Shaping a minibinder for a streptococcal DUF6287 protein

How does a small protein hold on to a surface that mixes oily and charged chemistry? This site on the DUF6287 domain-containing protein from Streptococcus presents aromatic and aliphatic side chains, several glutamates and exposed loop backbone. Covering nonpolar groups generally pays, but any polar group stripped of water needs a new partner.

The target sequence: MNIEEILAGDFSSIAGTWENDYEERLVFDDKGLVSETYQVTLTTALAEGGFLSTQFEPIRALVGGALIRFIPSGIDASNPDTQDRSKHFKDRIWLSQSNGDLAFAREFYYKID

The starting minibinder, 91 residues long: MYLFLRRMSREERKEVLRLVREVIEGKLDEEEVRKIAEDIAKHSGDSSDLRDAVLGFFFDRDGRFPFSEDQDKEETLEYLRDLRDYLEERL

The two are predicted to dock like this:
Amino acid sequence: MNIEEILAGDFSSIAGTWENDYEERLVFDDKGLVSETYQVTLTTALAEGGFLSTQFEPIRALVGGALIRFIPSGIDASNPDTQDRSKHFKDRIWLSQSNGDLAFAREFYYKID
Amino acid sequence: MYLFLRRMSREERKEVLRLVREVIEGKLDEEEVRKIAEDIAKHSGDSSDLRDAVLGFFFDRDGRFPFSEDQDKEETLEYLRDLRDYLEERL
Repeated sequence: MNIEEILAGDFSSIAGTWENDYEERLVFDDKGLVSETYQVTLTTALAEGGFLSTQFEPIRALVGGALIRFIPSGIDASNPDTQDRSKHFKDRIWLSQSNGDLAFAREFYYKID
Repeated sequence: MYLFLRRMSREERKEVLRLVREVIEGKLDEEEVRKIAEDIAKHSGDSSDLRDAVLGFFFDRDGRFPFSEDQDKEETLEYLRDLRDYLEERL
């Protein structure tokens, strides 16, 4: 996972299928999220603490947006209020409609291919 | 994608469904929707993730309520219709 490349619009380092413990899936190609309904936008992207945070949102609707985080292997995404309970030795993706809660280990997406 | 719906009780999912239906039909103003959405989220132990997920169904990323009568909102209404159908299949 290369967050500098992603920030520049190149998603090739994360291309493939990612899955959480609920068997929900995200698919990326070199251009971004593979979806007819949702997109990852970079207009509010912030690279901080060694990981990238940005928006996961419907392509056409004004509601239903979320925060997405791209967290490279070896990066701890903990903040003063919340411990990152994911597998830190793996690249992982996190989705939430809240800014604050990394405590739910089952929500993290890991590459399955 | 409907994040965190699996953390809601069956009763809370029913309440979200009622709220979605009323918003689609234009029966509620912004303040009413906000109050009801926040009350629904409290049933799950006042989780900030769940509160933001429920509010995120009805408010844009700037915190605006796009279902007021003066906006082109057809695609945003279609999002709510899809959410309604999703909830109806899972009650």

All structures and changes in binding here come from computation, not measurement. Each design makes two edits to the template, meaning the best binder so far. Edited residues always belong to the binder.

At the start, the binder's N-terminal loop lies against the target's strands, with its arginines reaching target Glu24 and Glu107. Its third and fourth helices and the loop between them gather around the target loop containing Leu62, Val63 and Gly64.

Can Phe4 to Asn with Pro66 to Val be regarded as beneficial for binding?

Prediction: No, the pair is highly detrimental. In the template, Phe4 rests on target Ser96, and Pro66 on target Leu62 and Val63. The variant has no reliable bound model. Losing either an aromatic ring or proline's rigidity could be responsible.

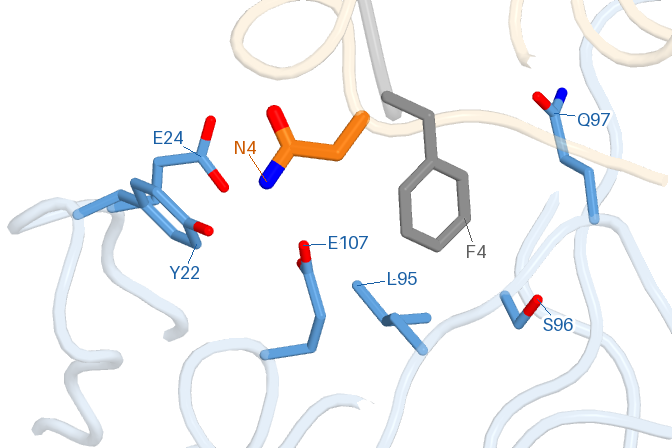
Phe4 to Asn overlaid on the earlier pose near target Leu95, Ser96 and Gln97, with the old side chain gray, the new one orange and target residues blue. Only one of the repeated predictions is pictured each time, with dashes for its possible hydrogen bonds; the text follows the consensus of the predictions, so the two can differ.

Do Arg7 to Val and Asp49 to His make a better or a worse binder?

Prediction: Neither; it stays comparable. Val7 gives up arginine's salt bridge to target Glu107 and its contact with target Phe104. His49 trades a hydrogen bond to target Ser98 for one to target Asp101, removing a close pairing of negative charges. Loss and gain may cancel, and the template stays.

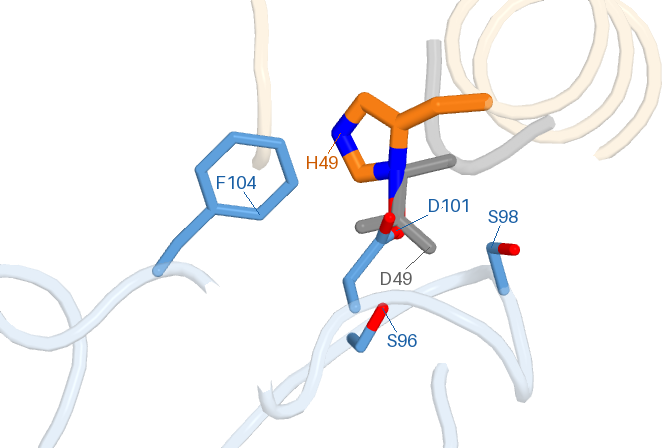
Asp49 to His beside target Ser98, Asp101 and Phe104.

What is the verdict on Asp60 to Met with Glu75 to Gln?

Prediction: Unfavourable; binding goes down sharply. Asp60 normally touches target Leu62, while Glu75 lies against target Arg60. Both edits remove a negative charge, but with the variant's placement uncertain, the contacts cannot explain the drop.

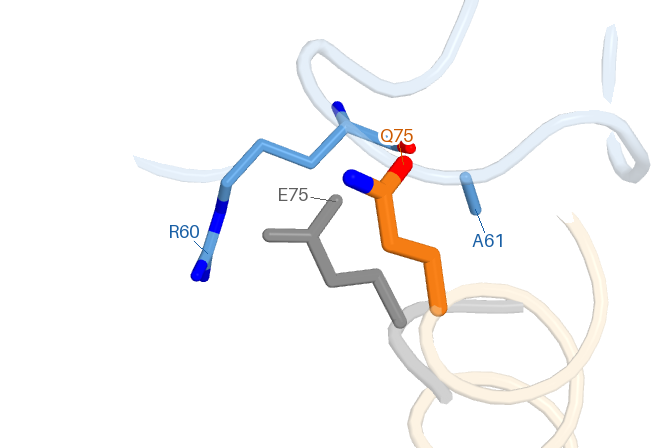
Glu75 to Gln overlaid on the earlier pose, near target Arg60 and Ala61.

Is the binder improved by Asp60 to Gln and Tyr79 to Val?

Prediction: It appears not; binding worsens greatly. Tyr79 spreads across target Pro58, Ala61, Val63 and Gly64, a patch valine is probably too small to cover. No dependable complex emerges, and replacing Asp60 beside target Leu62 may also contribute.

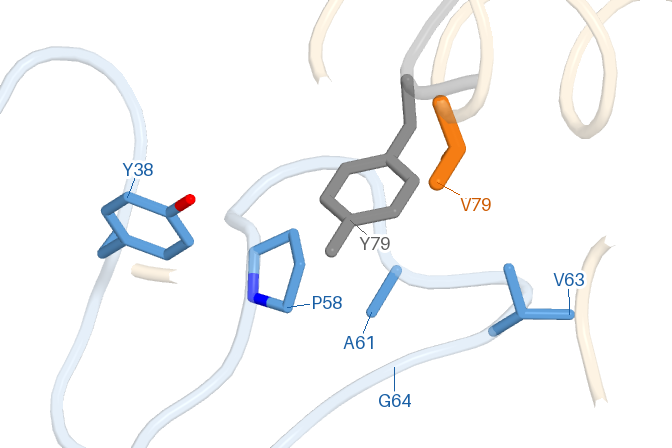
Tyr79 to Val with target Pro58, Ala61, Val63 and Gly64.

Would Arg7 to Ile with Phe58 to Trp improve, impair or maintain binding?

Prediction: Likely impair it, severely. Isoleucine cannot form the salt bridge to target Glu107, and Phe58 only grazes target Val63. The variant finds no clear docking position. Since an earlier design tolerates valine at position 7, the bulky tryptophan is a suspect, though that design may have compensation from His49.

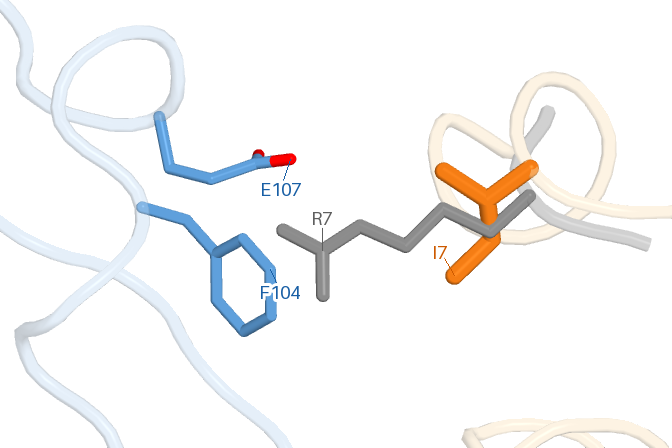
Arg7 to Ile overlaid on the earlier pose, near target Phe104 and Glu107.

Is the variant with Leu3 to Val and Phe58 to Ile stronger or weaker than the template?

Prediction: Much weaker. Leu3 lies along target Leu95, Ser96 and Gln97, where valine would have less reach. Phe58 hardly meets the target, so it may instead support the binder's fold. There is no trustworthy structure to test either idea.

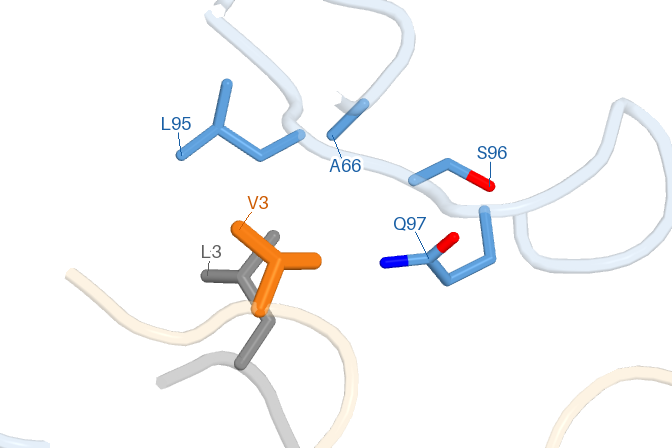
Leu3 to Val near target Leu95, Ser96 and Gln97.

Can Arg7 to Asp with Phe58 to Trp be considered beneficial?

Prediction: No, it is strongly detrimental. Aspartate would put a negative charge where arginine pairs with target Glu107. Repulsion is plausible, but the bound arrangement is unresolved, and both designs containing Trp58 fare badly.

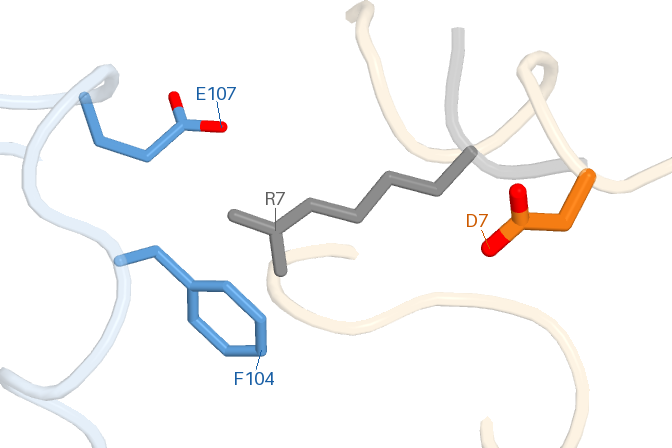
Arg7 to Asp overlaid on the earlier pose, beside target Phe104 and Glu107.

Do Arg6 to His and Ala53 to Glu give a better or a worse binder?

Prediction: A worse binder. His6 still touches target Tyr22, but the salt bridges to target Glu24 and Glu107 become hydrogen bonds. Glu53 leans on target Gln97, which alanine scarcely reaches, while binder Leu3 loses that contact and binder Phe67 leaves target Val63. Weaker charge pairing and looser packing may both count.

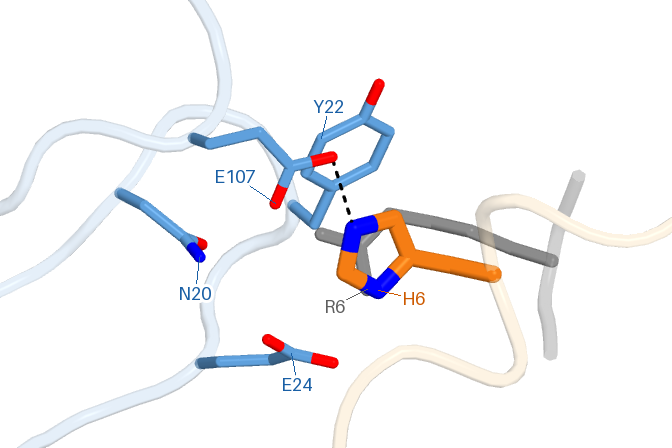
Arg6 to His among target Tyr22, Glu24 and Glu107.

What is the verdict on Leu3 to Ile with Ala53 to Ile?

Prediction: Favourable; binding goes up. The N-terminal loop settles differently. Ile3 keeps target Leu95 but exchanges target Ser96 and Gln97 for Tyr38 and Phe56, taking over the backbone hydrogen bond to Tyr38 from binder Met1. Binder Tyr2 now meets target Thr37, and binder Phe4 gains contact with target Ala66 and a backbone hydrogen bond to target Glu24, although binder Arg6 loses its salt bridge there. Ile53 sits against target Gln97.

Isoleucine's branched shape favours extended backbone and may suit this hydrophobic strand surface, but neither edit can be credited alone. Both enter the template.

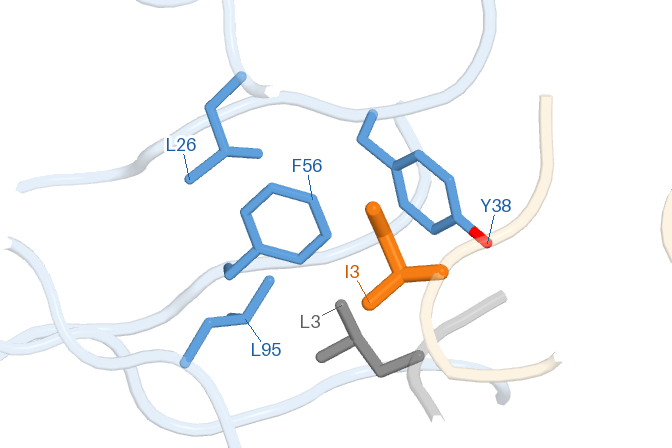
Leu3 to Ile near target Tyr38, Phe56 and Leu95, with the old binder overlaid on the new pose.

Is the binder improved by Glu75 to Asp and Thr76 to Asn?

Prediction: It appears so. Asp75 still lies against target Arg60. Asn76, like threonine, hydrogen bonds to the backbone of target Leu62 and touches target Val63. The partners are unchanged, so they do not explain the gain. Both edits are carried forward.

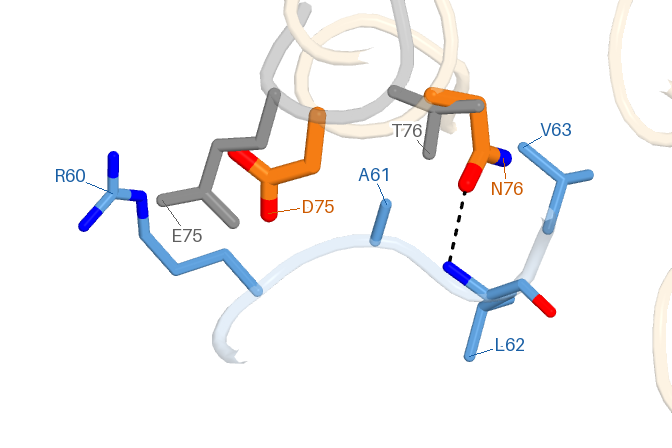
Glu75 to Asp and Thr76 to Asn beside target Arg60, Leu62 and Val63.

Would Arg61 to Asn with Pro66 to Tyr improve, impair or maintain binding?

Prediction: Likely impair it, by a lot. Tyr66 adds a hydrogen bond to the backbone of target Leu62, but Asn61 loses arginine's contact with target Gln55. Binder Asp60 also leaves target Leu62, and binder Tyr79 loses a hydrogen bond that the template now makes to target Tyr38. The local gain seems outweighed by wider disruption.

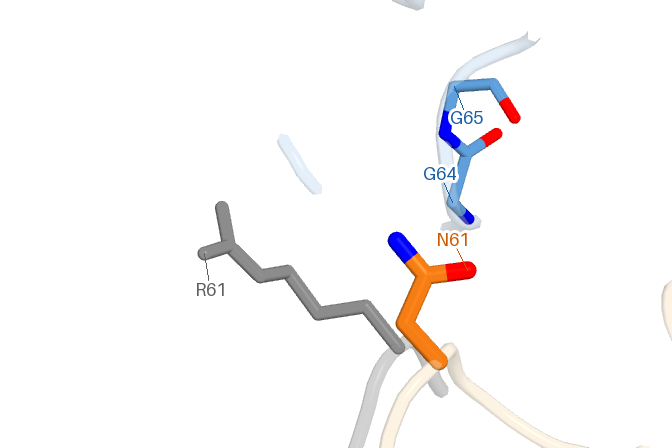
Arg61 to Asn near target Gly64 and Gly65, with the old binder overlaid on the new pose.

Is the variant with Met1 to Phe and Phe4 to Tyr stronger or weaker than the template?

Prediction: Far weaker. Unlike the loosely placed methionine, Phe1 nestles against target Leu26, Tyr38 and Phe56. It takes the backbone hydrogen bond to Tyr38 from binder Ile3. Tyr4 keeps phenylalanine's packing but loses the backbone bond to target Glu24. The loop appears to be drawn out of its preferred alignment.

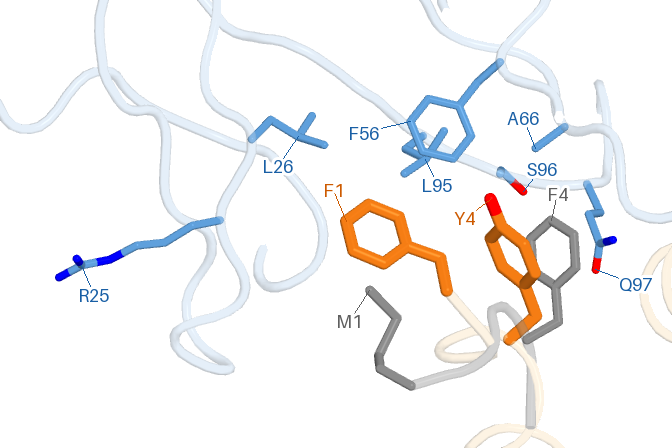
Met1 to Phe and Phe4 to Tyr near target Leu26, Phe56 and Leu95, with the old binder overlaid on the new pose.

Can Met8 to Leu with Phe59 to Val be regarded as beneficial?

Prediction: No, it is inconsequential. Position 8 has no lasting contact with either side chain, and position 59 only skims target Leu62, Val63 and Gly64. Binder Asp49 loses target Phe104 at no apparent cost. Neither edit is kept.

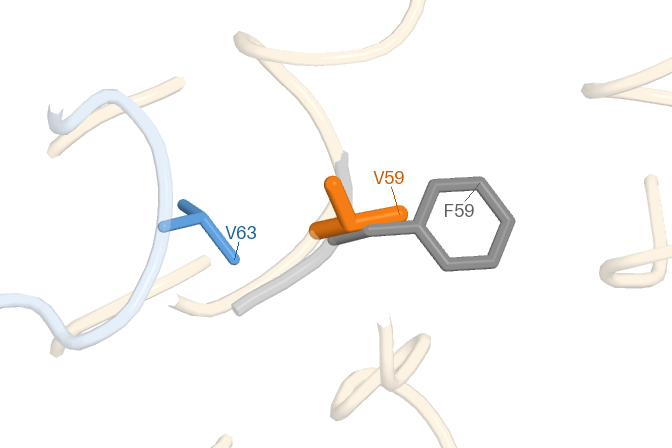
Phe59 to Val beside target Val63.

Do Ile3 to Leu and Phe67 to Val make a better or a worse binder?

Prediction: A much worse binder. The first edit removes the isoleucine that fits against target Tyr38, Phe56 and Leu95, and the second removes a ring from target Val63. Either could matter, as the variant cannot be placed with confidence.

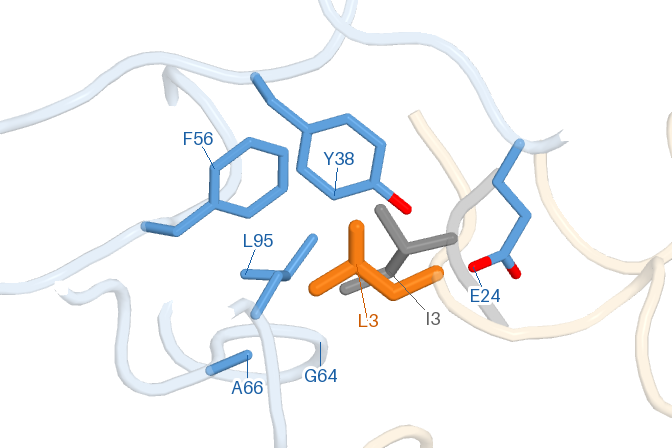
Ile3 to Leu overlaid on the earlier pose, near target Tyr38, Phe56 and Leu95.

What is the verdict on Ile3 to Arg with Pro66 to Arg?

Prediction: Unfavourable; binding falls steeply. Ile3 faces target Phe56 and Leu95, and Pro66 faces target Val63. No convincing complex forms, plausibly because these nonpolar surfaces cannot compensate a buried charge for its lost water.

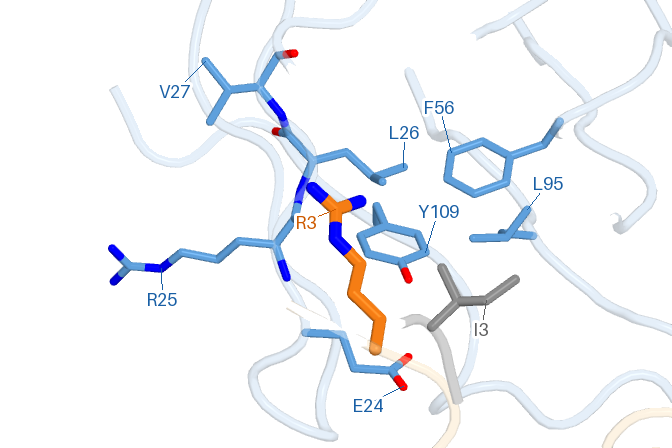
Ile3 to Arg overlaid on the earlier pose, near target Leu26, Phe56 and Leu95.

Is the binder improved by Tyr2 to Phe and Tyr79 to Phe?

Prediction: It appears not; binding stays about level. Phe2 eases away from target Thr37. Phe79 loses the hydrogen bond to target Tyr38 but still covers target Pro58, Ala61, Val63 and Gly64. This suggests the ring matters more than its hydroxyl, although a new salt bridge from binder Arg61 to target Glu57 may mask a cost. The template stands.

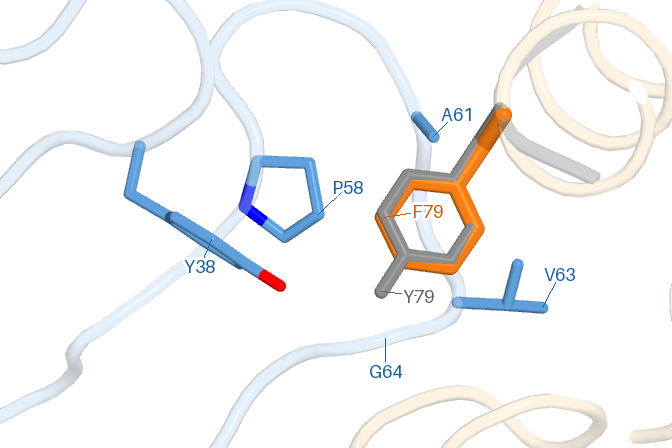
Tyr79 to Phe with target Tyr38, Pro58 and Val63.

Would Tyr2 to Trp with Phe4 to Glu improve, impair or maintain binding?

Prediction: Likely impair it, badly. Trp2 leaves target Thr37. Glu4 hydrogen bonds to target Ser96 and the backbone of target Gln97, but abandons phenylalanine's contacts with target Ala66 and Leu95. Binder Ile3 also yields target Tyr38 and Phe56 to binder Met1. The polar bonds seem a poor exchange for the hydrophobic fit.

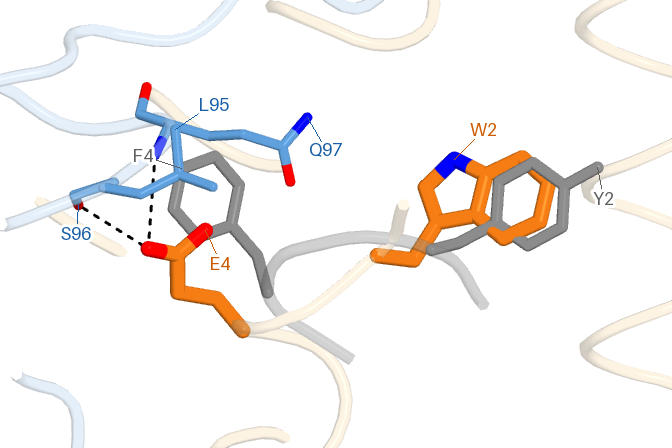
Tyr2 to Trp and Phe4 to Glu near target Leu95, Ser96 and Gln97, with the old binder overlaid on the new pose.

Is the variant with Arg6 to Lys and Arg7 to Asn stronger or weaker than the template?

Prediction: Much weaker. In the current template, Arg7 forms salt bridges with target Glu24 and Glu107, rests on target Tyr22 and hydrogen bonds to the backbone of target Leu95. Asn7 merely brushes Glu107. Lys6 picks up the salt bridges, yet binder Ile3 loses target Tyr38, suggesting that where the charge sits helps align the loop.

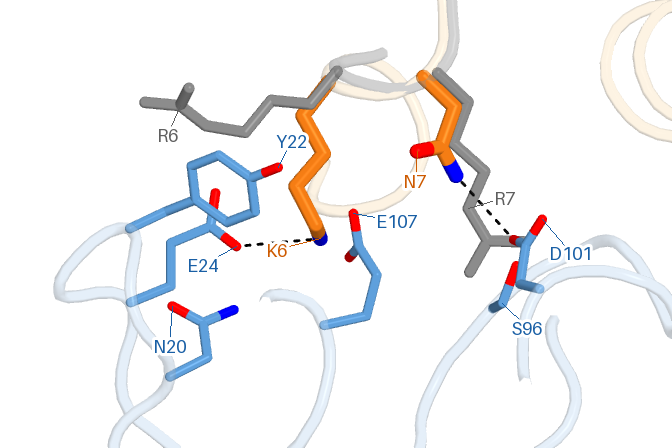
Arg6 to Lys and Arg7 to Asn near target Tyr22, Glu24 and Glu107, with the old binder overlaid on the new pose.

Can Arg7 to Asn with Arg61 to Lys be considered beneficial?

Prediction: No, it is very detrimental. Asn7 only grazes target Phe104 and Glu107, and Lys61 leaves target Gln55. The binder shifts, its Arg6 pairing with target Glu24 and its Met1 again displacing Ile3 at target Tyr38. The shared Asn7 edit is a likely contributor, though it is never tested alone.

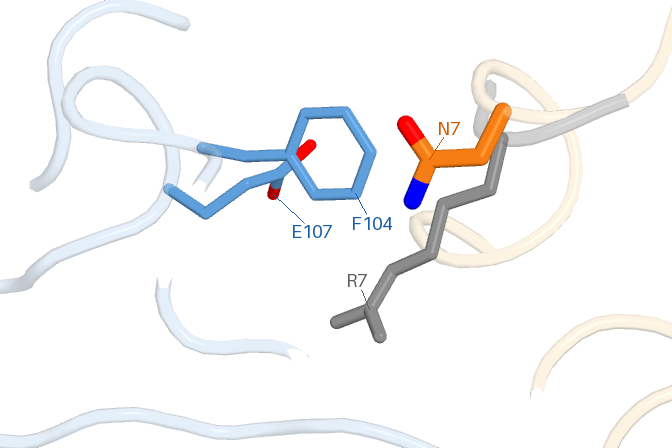
Arg7 to Asn near target Phe104 and Glu107, with the old binder overlaid on the new pose.

The best design overall carries Leu3 to Ile, Ala53 to Ile, Glu75 to Asp and Thr76 to Asn. It is predicted to bind far better than the start, with a confidently modelled interface.

Its sequence: MYIFLRRMSREERKEVLRLVREVIEGKLDEEEVRKIAEDIAKHSGDSSDLRDIVLGFFFDRDGRFPFSEDQDKEDNLEYLRDLRDYLEERL

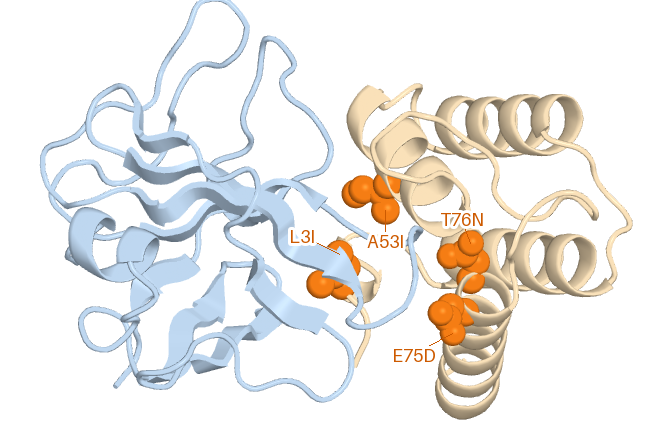
The final complex, with the target pale blue, the binder pale orange and side chains that differ from the start as orange spheres.

What does this target want? Because the edits come in pairs, preferences at single positions are inferences. Along the strands, the predictions favour binder Ile3 against target Tyr38, Phe56 and Leu95, and binder Phe4 against target Ala66 and Leu95, each secured by a backbone hydrogen bond. They favour a long, positive side chain at binder position 7 for target Glu24 and Glu107: Arg7 is dispensable in one early design but looks central in the final arrangement. Binder Ile53 adds packing at target Gln97.

Around target Val63, the predictions favour keeping binder Pro66, Phe67 and an aromatic ring at position 79, with the short polar pair Asp75 and Asn76 meeting target Arg60 and the Leu62 backbone. Binder positions 8 and 59 appear tolerant. The changes to avoid are charges at the hydrophobic positions, replacements of binder Phe58, Asp60 or Arg61, which appear only in much poorer designs, and anything that pulls binder Ile3 off target Tyr38, even when it adds contacts elsewhere.